Scientist: Our target is LolB, an outer-membrane lipoprotein from Motilimonas pumila, and the binder is a 68-residue minibinder. Here are the two sequences.

Target: MTSVDLTPAEQRDQLLQLNQWHLKGKIAIMQAGEKPVPLDMNWQQNDANFDLTFTRFIKTVLEVKQTEQAATLVDNEGKKYQADNAQQLIYDITSWRLPMKQMRQWIKGIPKNSQYELNQDGYVSQFTSILPQGTWDISITDYMQVQQYMLPKAITMTSQDIKLKVLVYEWHLVQ

Starting binder: SLEEFLDSEEYEELAEEMDSLFLEFLENNDGPDYEELKRVSNEIEKEFLRKARKLLKKKEKKKKGKKK

Co-folded model of the target and the binder:
């Protein structure tokens, strides 16, 4: 294909170094015993730092920011919280255990230290990540071309407690 | 005002109605159907906006009548 010059293996190596990006899409958050929550997601990553906004139609319901110094969260009533760690803040306010450190790689289709399955085009389709807090199954069912990369656009991340279905509408790469 | 609407029960009821439509579609579809999910999500957002504009117009009329 003339628009993508990288092999799938070559792009996985390069994507490990892609640490600045922005995506917009939709996420459905599903917990046992709770009504599923579909939200618009705006997620900007800059190395280990990030800005994450969830919107329910036209109302912002969560704003989360992780910097080197601190994490902040603004809830759906505009109340502000601060701590060292955004993942803990999100859990304390929403009860959602979102493994933000791992998700920044998973969303790019990078299984890190896990064995993985490939789709017929050679891109990651499935892997299992074992974390201290529990095991996650990641399924990637669709990809889109973004510059020289094929990046995920339909991802499901499942633990024993929570299931996240992500549809990415837009990827924006810095650089 | 928009801020009053976003804090209102009318917003919450409308948002729940629209969420239920999307969630029903999401639960009833297996396998790769990204383009359908994206299309349905967009249609539901358009319907939300249409109904929200109608509700906001109603609230503005009630406010003007009350001030009289």
């Amino acid at each position: 294909m003339t628009s993508v010059d990288l092999t799938p293996a070559e792009q996985r190596d390069q994507l490990l170094q892609l640490n600045q990006w922005h995506l917009k899409g939709k996420i459905a958050i599903m917990q046992a015993g709770e009504k599923p929550v579909p939200l618009d997601m705006n997620w900007q990553q800059n190395d280990a730092n990030f800005d994450l906004t969830f919107t329910r139609f036209i109302k912002t319901v969560l704003e989360v920011k992780q910097t080197e110094q601190a994490a902040t969260l603004v809830d759906n009533e505009g109340k502000k919280y601060q701590a060292d760690n955004a993942q803990q803040l999100i859990y304390d306010i929403t009860s959602w255990r979102l493994p933000m450190k791992q998700m920044r790689q998973w969303i790019k289709g990078i299984p890190k230290n896990s064995q993985y399955e490939l789709n017929q085009d050679g891109y990651v389709s499935q892997f299992t990540s074992i974390l201290p807090q529990g095991t996650w199954d990641i399924s990637i069912t669709d990809y889109m071309q973004v510059q020289q990369y094929m990046l995920p656009k339909a991802i499901t991340m499942t633990s024993q407690d929570i299931k996240l279905k992500v549809l990415v509408y837009e990827w924006h790469l810095v650089q | 005002s928009l801020e009053e609407f976003l804090d209102s029960e009318e917003y919450e009821e409308l948002a729940e109605e629209m969420d239920s439509l999307f969630l029903e579609f999401l639960e009833n579809n297996d396998g790769p159907d990204y383009e359908e999910l994206k299309r349905v999500s967009n249609e539901i957002e358009k319907e939300f906006l249409r109904k929200a504009r109608k509700l906001l117009k109603k609230k503005e009329k009630k406010k003007k009548g009350k001030k009289k």

Where does the binder sit?

Colleague: Its helices cover a patch of strands and loops on the target. Phe57 and Ile58 form a greasy loop, Pro36 and Pro38 lie nearby, and Leu167 and Val168 lie on a strand. Around them are many positive charges, including Lys26, Lys35, Arg56, Lys59 and Lys153, with Asp40 and Asp142 as acidic exceptions. The structures and binding outcomes we discuss are all computed; none has been measured.

Scientist: Start with p.Leu6Ile, on the binder's first helix. Does moving a branch in the side chain matter?

Colleague: No real change in affinity is predicted, so the starting design remains the running best. Leu6 packs on target Ile58 and Lys59, and its backbone hydrogen-bonds to Lys59. Ile6 keeps all of this, probably because the two side chains are so alike in size and greasiness.

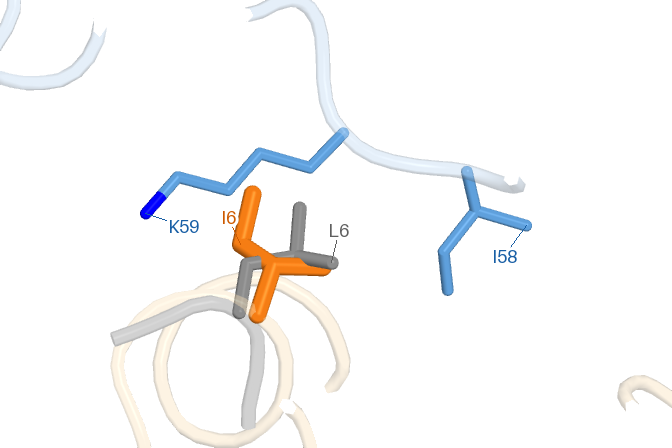
p.Leu6Ile with target Ile58 and Lys59; the old side chain is gray, the new one orange and the target's residues blue. Only one of the repeated predictions is pictured each time, with dashes for its possible hydrogen bonds; some don't hold up in repeat predictions, and the text doesn't count them.

Scientist: Next, p.Lys38Phe on the third helix. Could an aromatic ring do more than a lysine here?

Colleague: This candidate is expected to be a weaker binder, so the swap is dropped. Lys38 lies against target Tyr169. Phe38 reaches Lys26, Ile27, Ala28, Lys165 and Leu167 instead, but the whole binder moves. Leu6 and Asp7 lose Lys59, and Glu12 trades Arg56 for Lys59. The new greasy contact probably doesn't repay that disruption.

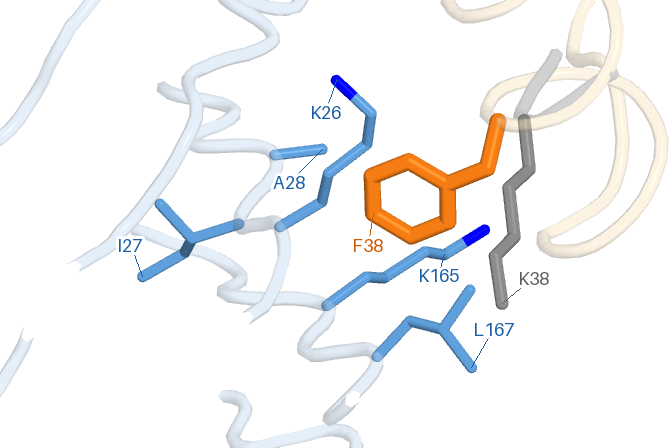
p.Lys38Phe with target Lys26, Ile27, Ala28, Lys165 and Leu167, the old binder laid onto the new pose.

Scientist: What about p.Ile44Leu, further along the same helix? It looks as mild as the first swap.

Colleague: Yet a large loss is predicted, and Ile44 stays. Ile44 packs on target Phe57, while Leu44 hardly meets it. The binder also shifts, costing Leu6 its backbone hydrogen bond to Lys59 and Glu16 its salt bridge with Lys35. The likely reason is that leucine's different shape fits poorly against Phe57.

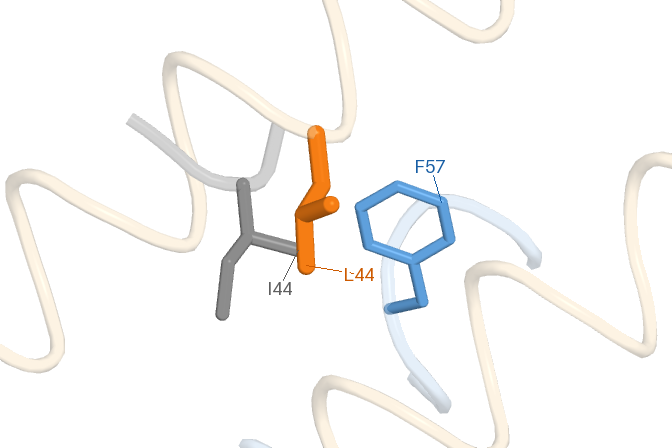
p.Ile44Leu with target Phe57, the old binder laid onto the new pose.

Scientist: Now p.Tyr11Ser on the second helix, a big aromatic cut down to a small polar residue.

Colleague: It is expected to reduce affinity severely, and the running best is unchanged. Tyr11 packs on target Lys59, and its side chain hydrogen-bonds to the backbone of Arg56. With Ser11 the prediction no longer settles on a reliable binding arrangement, so there are no new contacts to read. Serine is probably too small to replace the ring.

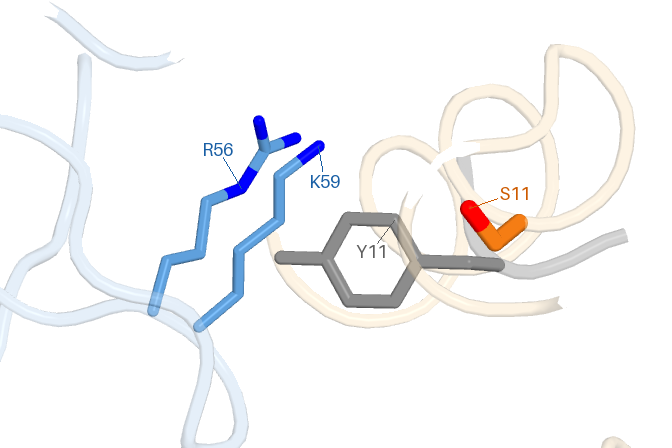
p.Tyr11Ser with target Arg56 and Lys59.

Scientist: And p.Leu23Tyr, also on the second helix?

Colleague: Much weaker binding is predicted, so Leu23 is kept. Leucine packs on both target prolines, Pro36 and Pro38; Tyr23 holds only Pro36. Elsewhere, the binder's Tyr34 loses its packing on Asp142. A bulkier, partly polar side chain seems to suit this spot badly.

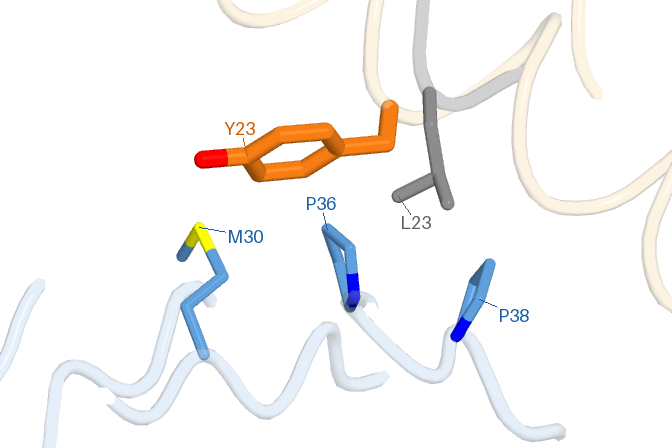
p.Leu23Tyr with target Met30, Pro36 and Pro38.

Scientist: Then p.Tyr34Arg, on the third helix. Would a positive charge help there?

Colleague: A loss in affinity is predicted, and Tyr34 remains. It packs on target Asp142, Lys153, Leu167 and Val168, and its side chain hydrogen-bonds to the backbone of Val168. Arg34 turns to Met144 and Tyr169, and the neighbouring Glu35 loses its salt bridge with Lys153. Adding positive charge beside a lysine is a plausible part of the problem.

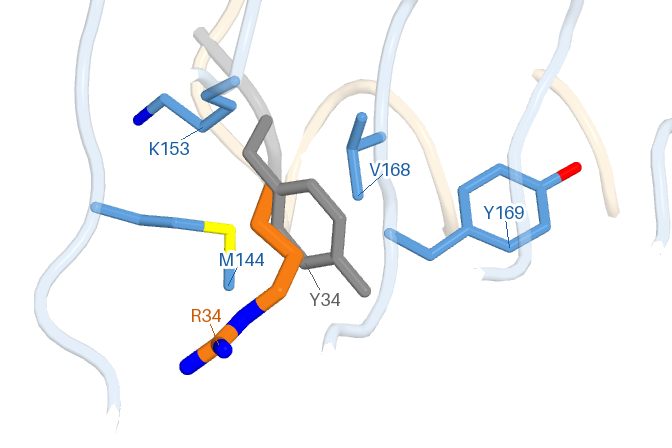
p.Tyr34Arg with target Met144, Lys153, Val168 and Tyr169, the old binder laid onto the new pose.

Scientist: Consider p.Glu45Lys, near the end of the third helix's contact surface. It reverses a charge.

Colleague: This one is expected to be a stronger binder, and it becomes the running best. Glu45 packs on target Phe57 but sits close to Asp40, negative beside negative. Lys45 forms a salt bridge with Asp40 instead. Turning a repulsion into an attraction is the likely source of the gain.

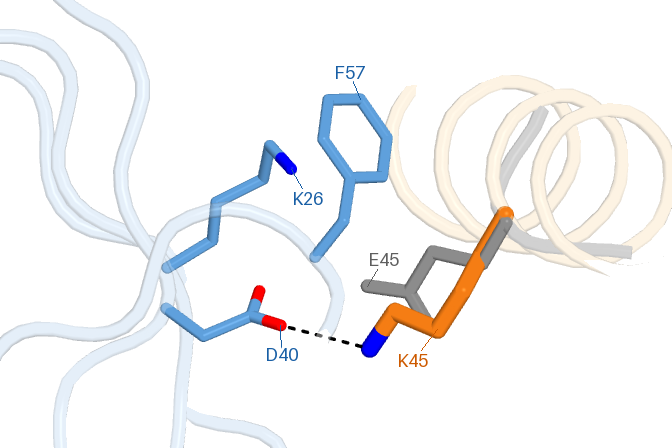
p.Glu45Lys with target Lys26, Asp40 and Phe57.

Scientist: With Lys45 in place, what does p.Ser41Asp do, one helical turn earlier?

Colleague: It brings a further predicted gain, so the running best now carries both swaps. Ser41 hydrogen-bonds to target Lys26 and Tyr169. Asp41 keeps the Tyr169 bond and makes a salt bridge with Lys26. It also lies near Asp40, an unfavourable pairing, but the attraction to Lys26 appears to outweigh it.

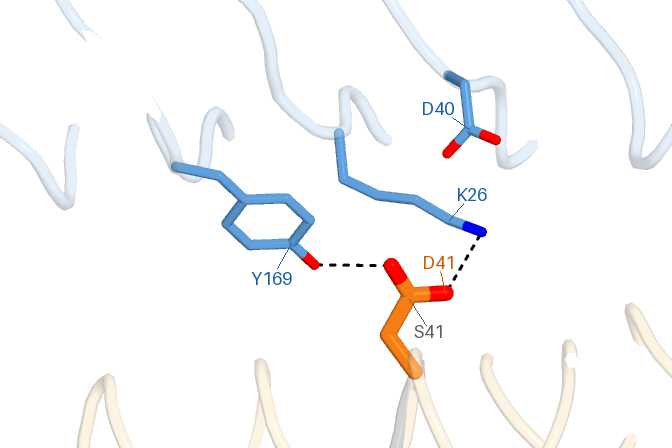
p.Ser41Asp with target Lys26, Asp40 and Tyr169.

Scientist: Does p.Leu6Ile behave differently on this new background?

Colleague: No, predicted affinity is again about level, and Leu6 stays. Ile6 still packs on target Ile58 and Lys59 and keeps the backbone hydrogen bond to Lys59. The changes on the third helix don't seem to alter what this position needs: a greasy side chain of this size.

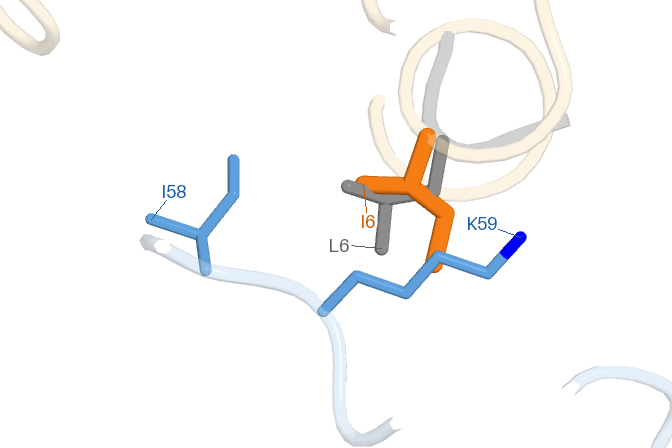
p.Leu6Ile on the newer background, with target Ile58 and Lys59.

Scientist: p.Met18Leu, on the second helix?

Colleague: It is modelled as neutral, so Met18 is retained. Either residue packs on target Phe57. Leu26 gains a backbone hydrogen bond to Lys165 while Lys45 loses its packing on Phe57, with no clear net effect. Both side chains are greasy and similar in size, which probably explains the tie.

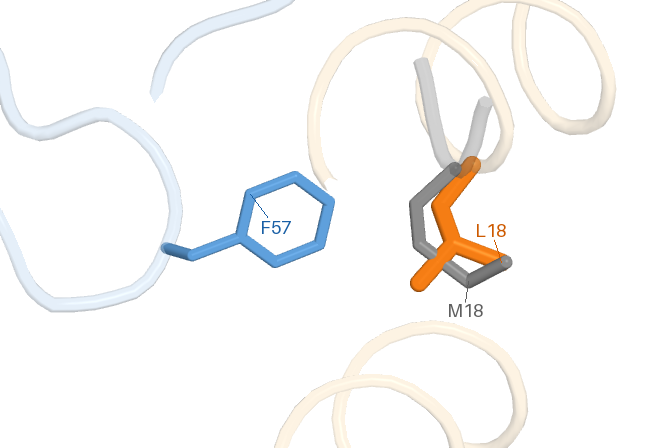
p.Met18Leu with target Phe57.

Scientist: p.Leu37Tyr puts a ring on the third helix. Better or worse?

Colleague: Worse: a loss is predicted, and Leu37 stays. The contacts don't explain it, since both leucine and tyrosine pack on target Leu167. Tyrosine's extra bulk or its hydroxyl may be unwelcome, but that is only a guess.

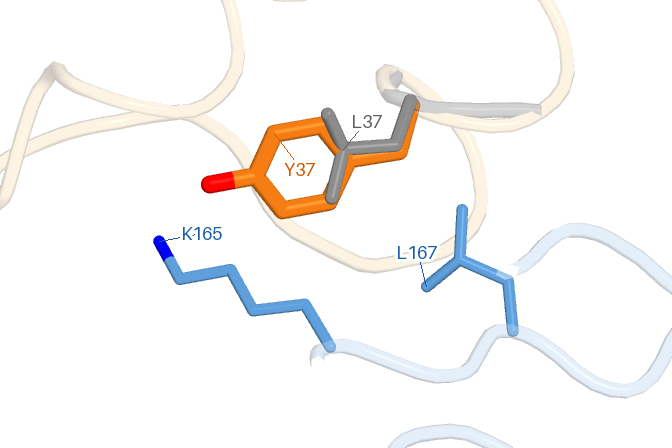
p.Leu37Tyr with target Lys165 and Leu167.

Scientist: What of p.Lys68Gln, at the very last residue?

Colleague: No meaningful difference is predicted, and the running best stands. Neither Lys68 nor Gln68 has a lasting contact with the target, so removing this charge probably has little to act on.

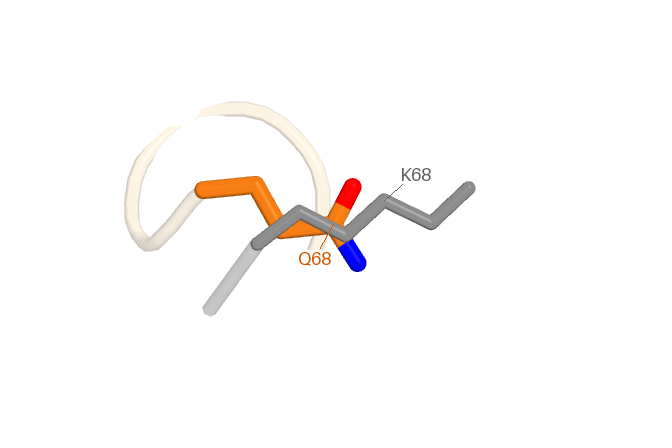
p.Lys68Gln, where no target residue is close enough to be drawn.

Scientist: p.Asp7Lys, on the first helix, is a full charge reversal. Surely that matters?

Colleague: Surprisingly, predicted affinity hardly moves; Asp7 is kept all the same. Asp7 has a salt bridge with target Lys59, and Lys7 has no lasting contact at all. The contacts alone would suggest a loss. Perhaps this salt bridge contributes little to the modelled binding.

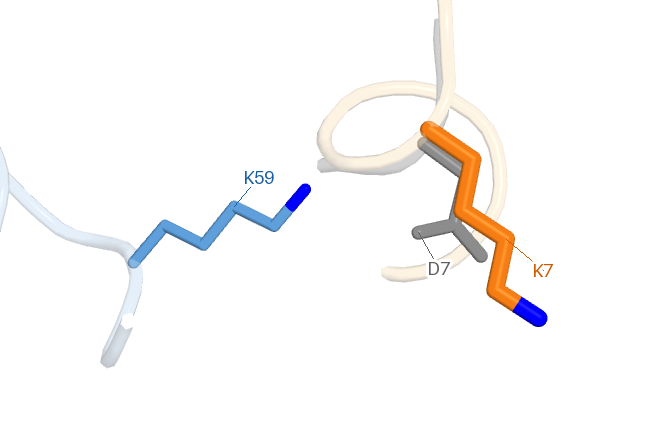
p.Asp7Lys with target Lys59.

Scientist: p.Glu16Asp keeps the charge but shortens the side chain on the second helix.

Colleague: The two are predicted to bind about equally well, so Glu16 remains. Glu16 pairs with target Lys35, whereas Asp16 pairs with Arg56. One salt bridge replaces another, which fits the level result.

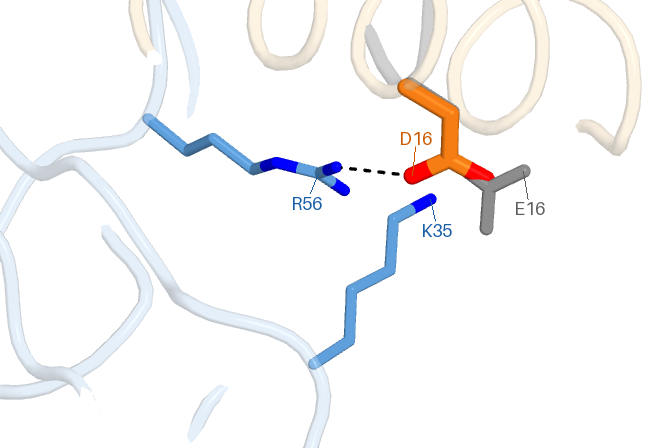
p.Glu16Asp with target Lys35 and Arg56.

Scientist: Back to position 23, this time with p.Leu23Met.

Colleague: This candidate is expected to match the running best, not beat it, so Leu23 holds its place. Met23 keeps target Pro36 and Pro38 and adds Ala28 and Met30. Unlike tyrosine, methionine is flexible and wholly greasy, which may be why it is tolerated. The extra contacts bring no predicted gain.

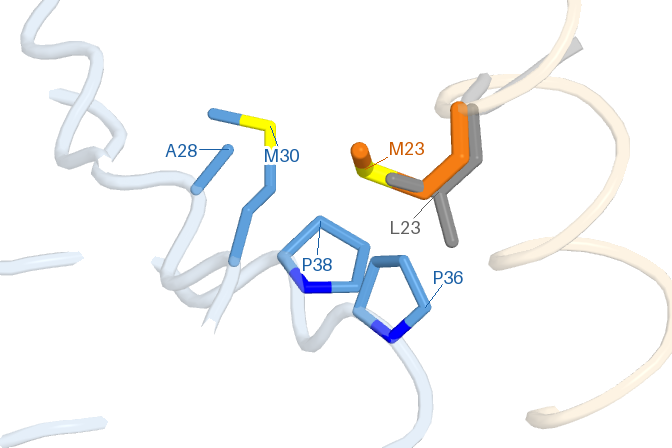
p.Leu23Met with target Ala28, Met30, Pro36 and Pro38.

Scientist: p.Leu49Met, towards the far end of the third helix's contacts?

Colleague: Again, no clear change in affinity is expected, and Leu49 stays. Leu49 only grazes target Ile58, while Met49 packs on it. One more greasy contact at this edge seems to add little.

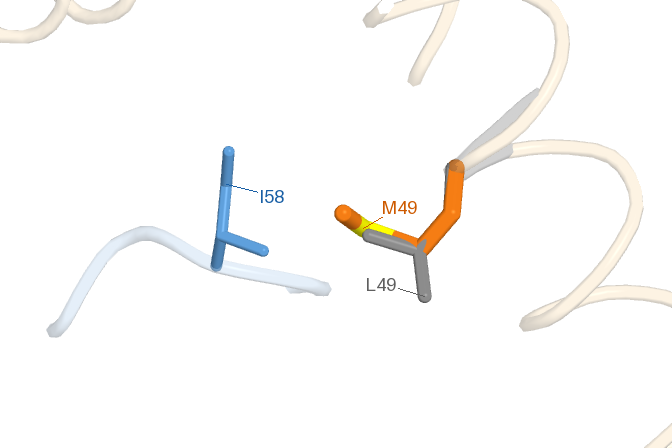
p.Leu49Met with target Ile58.

Scientist: And p.Ala15Asp, on the second helix? With so much positive charge around, an acid sounds attractive.

Colleague: It is expected to weaken binding greatly, so it is rejected. Ala15 packs on target Arg56 and Phe57. Asp15 does gain a salt bridge with Arg56, but Glu12 loses its own with that residue, and Leu6 and Asp7 lose Lys59. A larger, charged side chain probably disturbs a tightly packed spot.

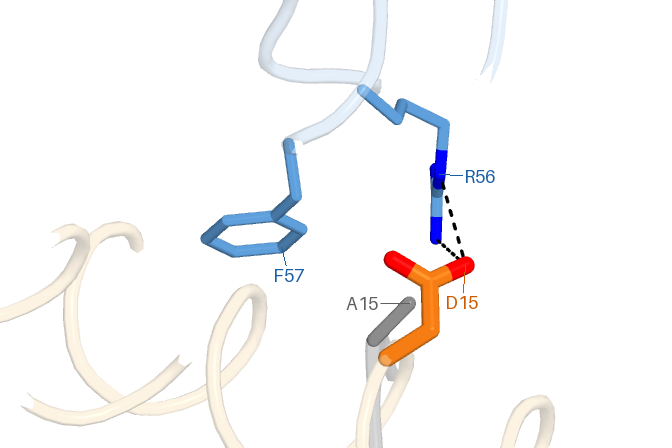
p.Ala15Asp with target Arg56 and Phe57.

Scientist: So which design finishes on top?

Colleague: The one carrying p.Glu45Lys + p.Ser41Asp, which is expected to be a far stronger binder than the starting design.

Final binder: SLEEFLDSEEYEELAEEMDSLFLEFLENNDGPDYEELKRVDNEIKKEFLRKARKLLKKKEKKKKGKKK

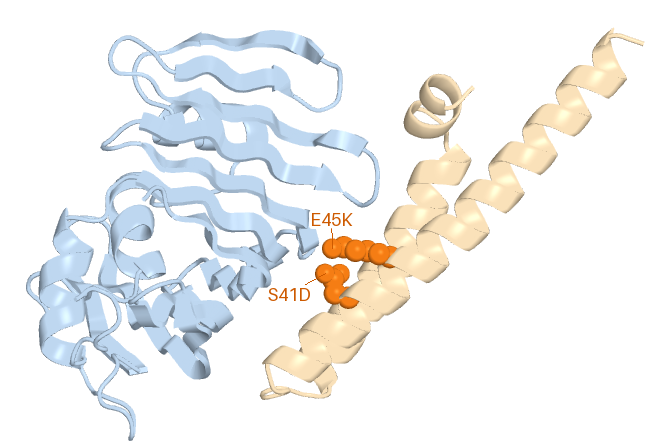
The whole final complex, with the target pale blue, the binder pale orange and the side chains that differ from the start as orange spheres.

Scientist: What does this target want from a binder, then?

Colleague: The predictions favor matching charge at the third helix: a lysine at position 45 for target Asp40, and an aspartate at 41 for Lys26. Not every salt bridge counts equally, though. Losing the one at position 7 costs nothing visible, and position 16 accepts either acid.

Around target Phe57, they favor isoleucine at 44 and a small alanine at 15 over the alternatives tried, while 18 takes methionine or leucine. Position 6 accepts leucine or isoleucine against Ile58 and Lys59. Position 23 wants a flexible, greasy side chain against the prolines, leucine or methionine but not tyrosine.

Tyrosines belong at 11 and 34, where each combines packing with a hydrogen bond to the target's backbone. Leucine is preferred to tyrosine at 37, for reasons that remain unclear, and lysine to phenylalanine at 38.

What to avoid is like charge facing like charge without a compensating partner, bulk or charge forced into packed spots, and any new contact that drags the rest of the binder out of place.